The target is the reverse transcriptase zinc-binding domain-containing protein from Sorghum bicolor, given here as what may be a single domain: MYHLFFICPFSQACWNFVGITWNLNLPHLGMIIDTRISFGNPVFMEVLITACRSIWCHRNNLIFDGKTCSLANWKAHFKHEFGLICIKSKPSRIDSLLLWLKSIS
The binder is a minibinder of 72 residues, and its starting sequence is: DMLRKLKKLLKKAKKMYKKTKSSRKKYYIQMVIDMIEEMIEHEKKHHHHHHHHEENEEMMEFLESILIVLEQ

Structure prediction before any mutation:
């Protein structure tokens, strides 16, 4: 199966940075289910959705606004957005989110 | 049309938000809703750009798959 959003080298670098390597032989639903298991961290859904949004924003800035964004800038944006999730989360979840965020520095 | 498809997915996600009891799942669904709304606003701004239909379609399908996982 061909995955245009996931094949882009920039997008692959982003996914790899957050610790996700997709099985692109699967349809989208299978990719998510398989990766949730292999990721092994309970914060998978926060990571998945935040990275997905951050990558989409990067693609839009590049394509429609003529802005380029380095991987370093993407990483900073992702970390900022993920930090906002930590602030909005229940105290019992914040430790897991922050521990994971610290691990990908 | 991409805008129509996005609005349909948004309606589905909002219905799912109202039906879901888990506060954590509600938060994840809200994150997906926010992204769909951002995609809608972007589509309105760039309606006739011809180069990105496949990527936008793929992203929308991926978001729908995320919602299916959250529904479980």

The binder meets the target through its second and third helices and the loop between them. On the target, the site combines a greasy groove (F6, W22, I32, L48, C52, W56), a terminal strand of loop residues (M1 to F6), and a basic fringe (R53, R59, K88, K90, R93). Binder F62 sits deepest in the groove, M35 and M39 lie along W56, and E38 and E55 form salt bridges with R53 and R59. Structures and binding outcomes alike are computed here; none has been measured.

The first variant is E54N, at the start of the binder's third helix, where E54 has no steady contact with the target. Once N54 is adopted, the binder is predicted to bind the target as before, and the parent sequence is kept. N54 finds no steady contact either, so losing the negative charge probably matters little at a position that stays clear of the surface.

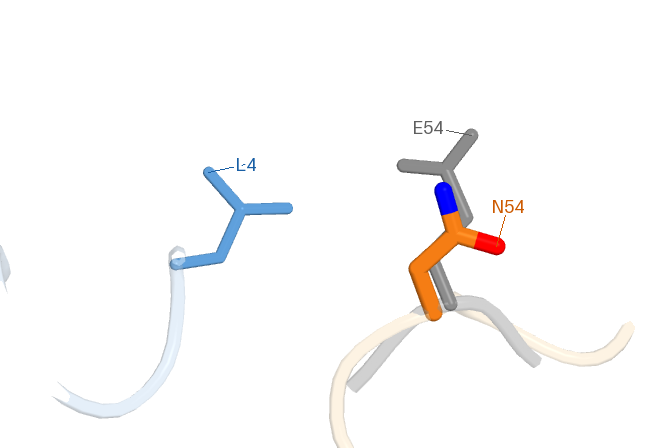
Close-up of E54N near target L4, with the old side chain in gray, the new one in orange and the target in blue. Each close-up shows one of several predicted models, with close polar atoms joined by dashes; the discussion ignores those that don't recur across predictions.

The next variant, E61Q, lies further along the third helix, where E61 makes only marginal contact with target H28. Within the binder, this replacement is not predicted to alter affinity for the target, and the parent sequence stands. Q61 has the same slight contact with H28. The two side chains are close in size, and the lost charge appears to have no strong partner here.

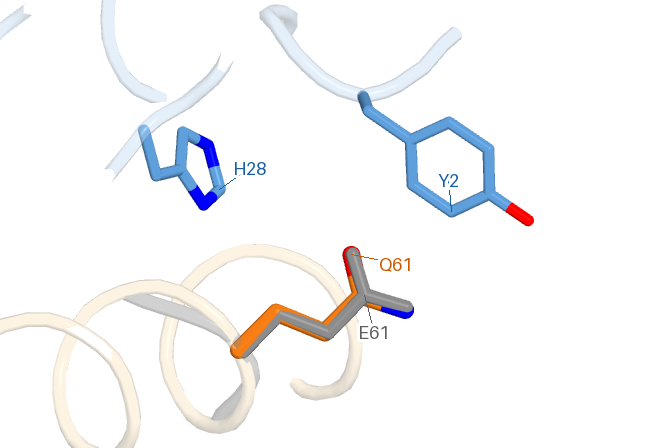
Close-up of E61Q, with target residues Y2 and H28.

H49V changes the loop between the helices, where H49 lies against target F64. For this variant, predicted target affinity is similar to that of the parent sequence, which is retained. V49 still rests on F64. A small aliphatic side chain can meet an aromatic ring much as histidine does, which may be why nothing shifts.

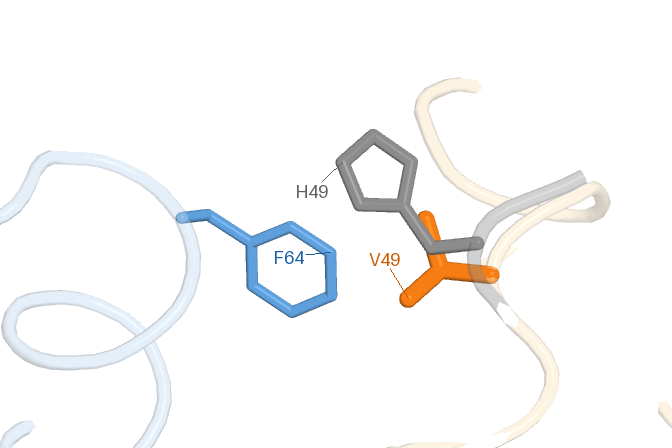
Close-up of H49V, with target residue F64.

V69I adds one methylene group near the end of the third helix, where V69 contacts target I32. The interaction made by this variant is expected to keep the strength of the parent sequence, which goes forward unchanged. I69 reaches L29 as well as I32, but the extra greasy contact does not register as a gain, and the contacts do not show why.

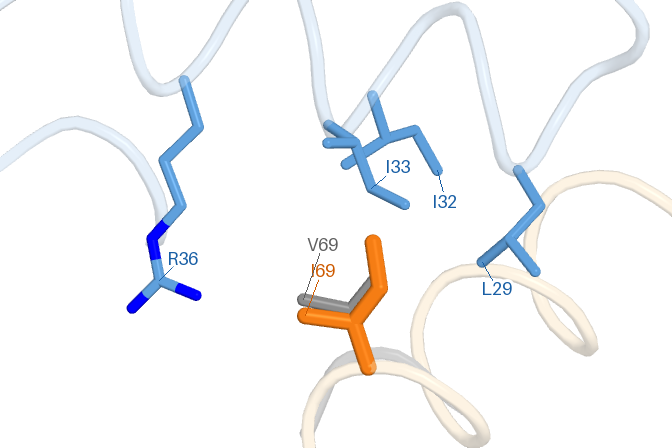
Close-up of V69I, with target residues L29, I32, I33 and R36.

L63F places an aromatic ring beside the groove, where L63 only grazes target C52. Once F63 is adopted, the binder is predicted to bind the target as before, so the parent sequence remains. F63 packs against W56, but the neighbourhood rearranges: E38 gains a hydrogen bond to W56, while H42 loses its contact with that residue and Y28 its hydrogen bond to R93. Gains and losses may roughly cancel.

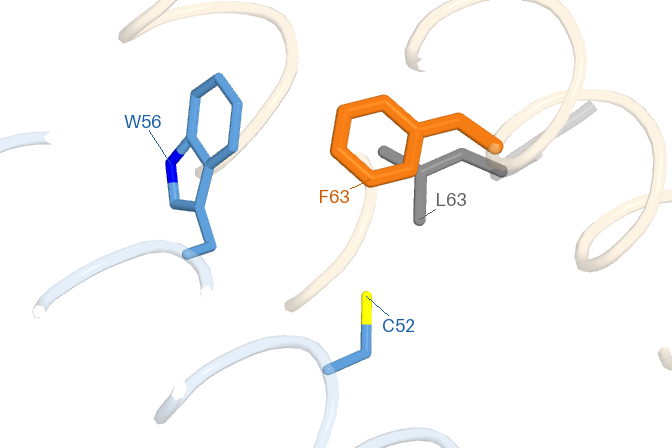
Close-up of L63F, with target residues C52 and W56.

E61R returns to the position beside target H28, this time reversing the charge of a glutamate that has only marginal contact there. Within the binder, the change is not predicted to alter affinity for the target, and the parent sequence is kept. R61 touches H28 just as lightly. With Q61 also neutral, the position seems indifferent to charge, probably because it lies at the edge of the interface.

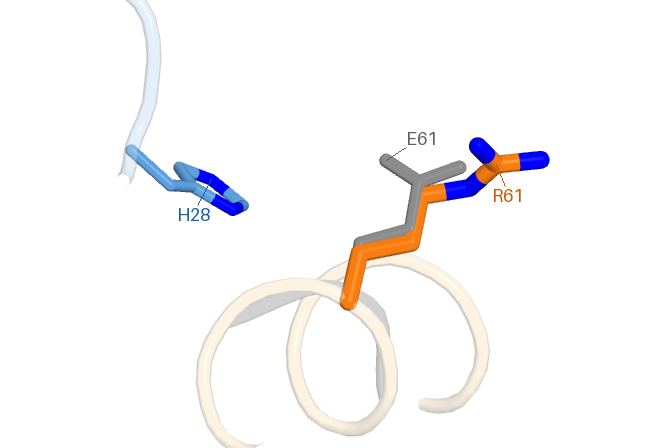
Close-up of E61R, with target residue H28.

H52Q alters the first turn of the third helix, where H52 packs on target I63 and F64. Predicted target affinity for this variant is similar to that of the parent sequence, which stays in place. Q52 gives up both contacts and only brushes N60. The loss of an aromatic ring is visible in the model yet carries no predicted penalty, which suggests that this contact contributes little.

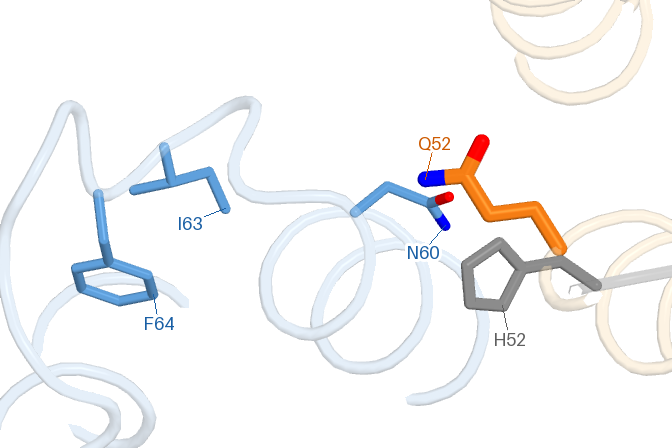
Close-up of H52Q, with target residues N60, I63 and F64.

E54D revisits the start of the third helix with a shorter acid, replacing a glutamate that has no steady contact. The interaction made by this variant is expected to keep the strength of the parent sequence, and no change is carried forward. D54 comes into slight contact with target L4, a greasy residue that offers a carboxylate little. Like N54, it leaves the prediction where it was.

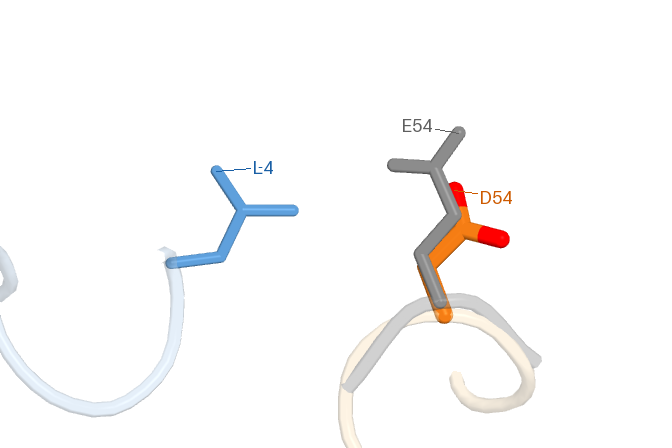
Close-up of E54D, with target residue L4.

Y28W falls in the second helix, where Y28 packs on target M45, E46 and I49 and hydrogen-bonds to E46 and R93. Once W28 is adopted, the binder is predicted to bind the target more tightly, and Y28W becomes part of the parent sequence. W28 keeps its packing on M45 and E46 and its hydrogen bond to E46, but loses I49 and R93. The contact list is therefore shorter, and does not itself explain the gain; the larger aromatic surface of tryptophan is a possible reason.

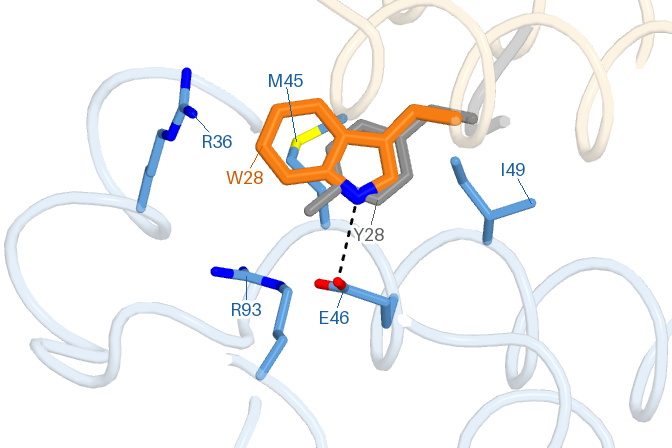
Close-up of Y28W, with target residues R36, M45, E46, I49 and R93.

H49N, now built on the parent sequence with W28, returns to the loop residue that lies against target F64. Within the binder, this replacement is not predicted to alter affinity for the target, and the parent sequence is unchanged. N49 has no steady contact, being smaller and more polar than histidine. Since V49 keeps the F64 contact and fares the same, that contact appears dispensable.

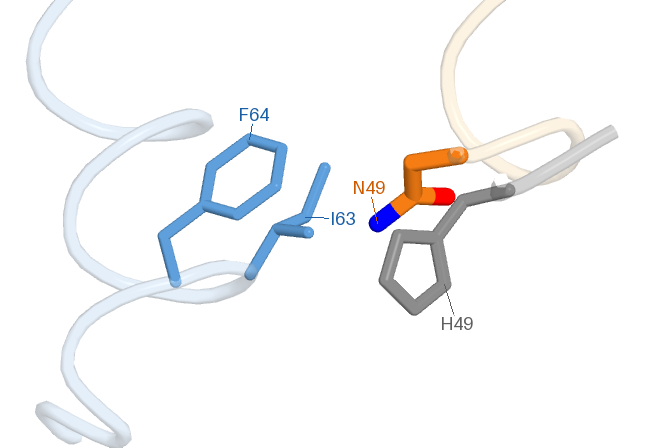
Close-up of H49N, with target residues I63 and F64.

E58Q exchanges an acid for its neutral amide in the third helix. E58 packs on target Y2, F5 and F6, and its side chain hydrogen-bonds to the backbone of L4. For this variant, predicted target affinity is lower than that of the parent sequence, which is therefore retained. Q58 packs on H3 instead, and the hydrogen bond to L4 is gone. Glutamine is nearly the same size as glutamate, so the missing negative charge is the likelier cause, perhaps by weakening the hold on the target's terminal strand.

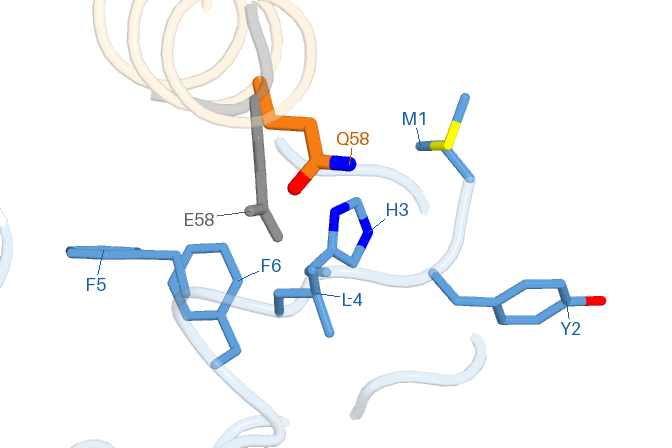
Close-up of E58Q, with target residues M1, Y2, H3, L4, F5 and F6.

I68W puts a much larger side chain near the end of the third helix, where I68 packs on target L29. The interaction made by this variant is expected to keep the strength of the parent sequence, which goes on as it was. W68 still meets only L29. Extra aromatic bulk probably helps little where it finds no additional partner.

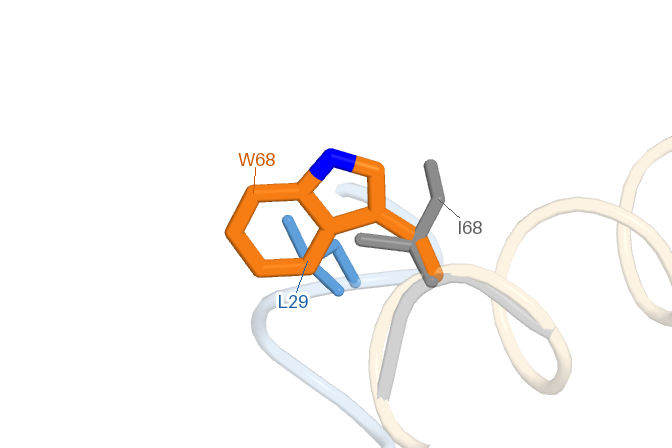
Close-up of I68W, with target residue L29.

F62Y adds a single hydroxyl group in the groove, where F62 packs on target F6, W22, H28, I32, L48 and C52. Once Y62 is adopted, the binder is predicted to bind the target more loosely, and the parent sequence keeps F62. Y62 lies against the same six residues, so the packing list does not account for the loss. A likely reason is the cost of placing a polar group in a mostly greasy pocket without a new hydrogen bond to repay it.

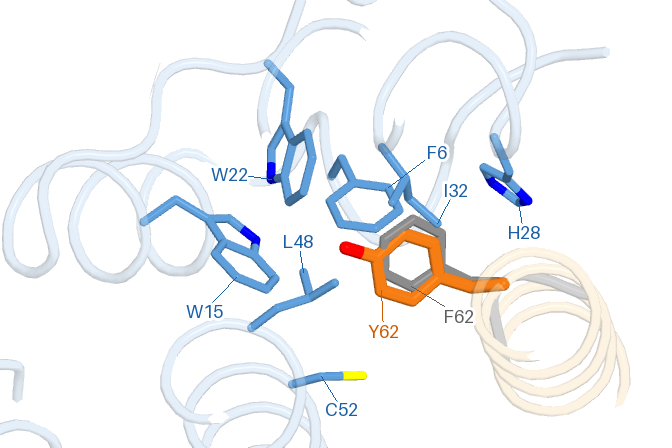
Close-up of F62Y, with target residues F6, W15, W22, H28, I32, L48 and C52.

E38Y replaces an acid in the second helix that forms a salt bridge with target R53 and packs on W56. Within the binder, the change is not predicted to alter affinity for the target, and E38 remains in the parent sequence. Y38 packs on R53, W56, C57 and L62, while neighbouring M35 loses C52. Broader aromatic packing may make up for the lost salt bridge.

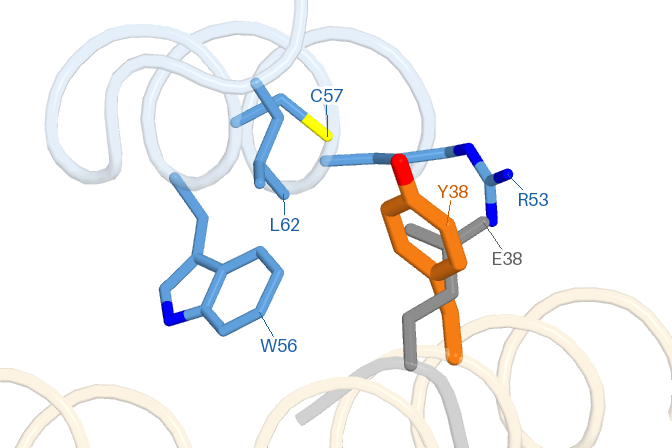
Close-up of E38Y, with target residues R53, W56, C57 and L62.

H42F makes the end of the second helix more greasy, at a residue that packs on target W56. Predicted target affinity for this variant is similar to that of the parent sequence, and H42 is kept. F42 rests on N60 and F64 as well as W56. The added contacts bring no predicted benefit, and nothing in the model makes the reason plain.

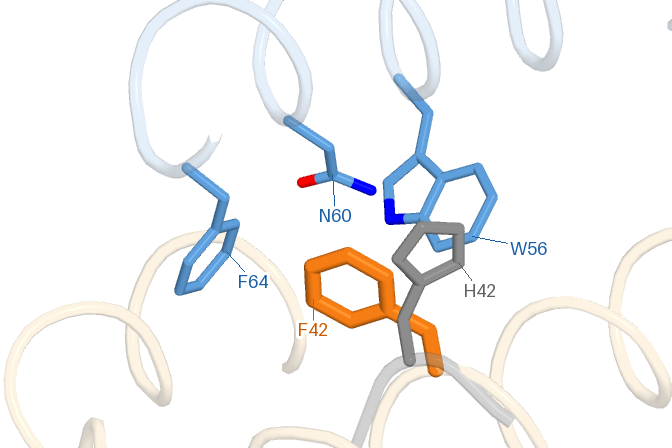
Close-up of H42F, with target residues W56, N60 and F64.

M35F exchanges a flexible side chain for an aromatic one in the middle of the second helix, where M35 packs on target C52, R53 and W56. The interaction made by this variant is expected to gain strength over the parent sequence, which now takes up F35 alongside W28. F35 packs on the same three residues, so the gain does not come from new partners. An aromatic ring is well suited to lying against tryptophan and arginine, which may be the reason.

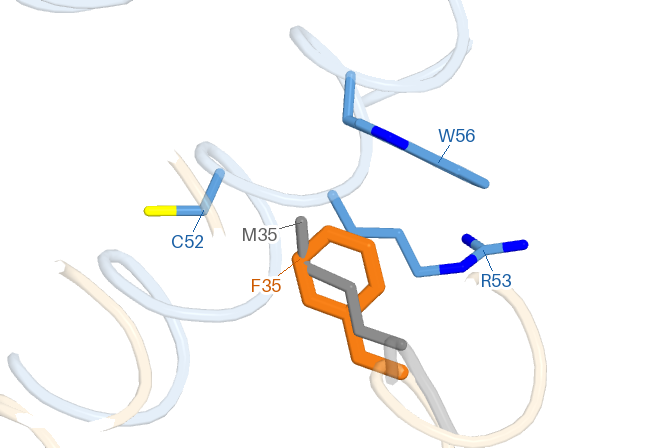
Close-up of M35F, with target residues C52, R53 and W56.

H42E, tested on this new parent sequence, puts an acid where H42 packs on target W56, N60 and F64 and hydrogen-bonds to N60. Once E42 is adopted, the binder is predicted to bind the target as before, and H42 stays. E42 retains only W56. Since F42 broadens the contacts and E42 reduces them, both without effect, this position seems to carry little of the predicted binding.

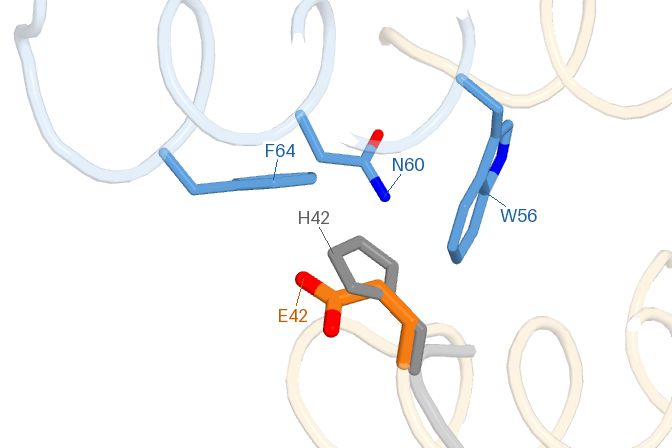
Close-up of H42E, with target residues W56, N60 and F64.

E38D shortens the acid that pairs with target R53 and packs on W56. Within the binder, this replacement is not predicted to alter affinity for the target, and the parent sequence keeps E38. D38 preserves both the salt bridge and the W56 contact, so the negative charge evidently still reaches R53 from a shorter side chain.

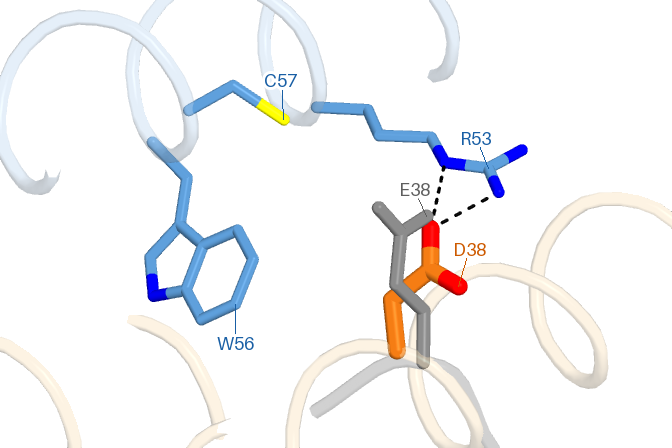
Close-up of E38D, with target residues R53, W56 and C57.

The best design overall is thus the starting sequence with Y28W and M35F, and it is predicted to bind more tightly than the start: DMLRKLKKLLKKAKKMYKKTKSSRKKYWIQMVIDFIEEMIEHEKKHHHHHHHHEENEEMMEFLESILIVLEQ

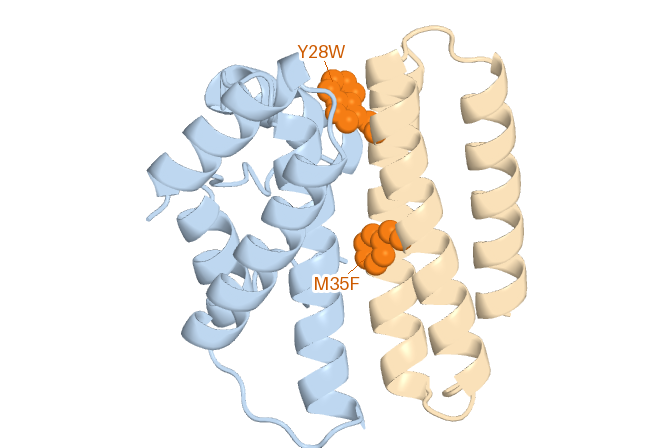
The whole final complex, with the target in pale blue, the binder in pale orange, and the side chains that differ from the start, W28 and F35, as orange spheres.

Taken together, the predictions favor a binder that fills the target's groove with aromatic side chains and holds its terminal strand with an acid. Position 62 wants a purely greasy ring among F6, W22, I32, L48 and C52; even one hydroxyl group is predicted to cost affinity. Position 35 favors phenylalanine over methionine against C52, R53 and W56, and position 28 favors tryptophan over tyrosine beside M45 and E46, although the contacts leave the cause of that gain uncertain. Position 58 favors glutamate facing the strand from Y2 to F5, and its neutral amide is best avoided.

Position 38 is more tolerant: either an acid paired with R53 or a tyrosine spread over W56 and its neighbours is predicted to serve. The replacements tried at 42, 49, 52, 54 and 61, around the loop and the rim, leave the prediction unchanged, as do added bulk at 63, 68 and 69. A longer list of contacts is therefore a poor guide by itself. What the predictions reward is the right side chain at a few central positions, and what they penalize is a polar group added in the groove or a charge removed beside the terminal strand.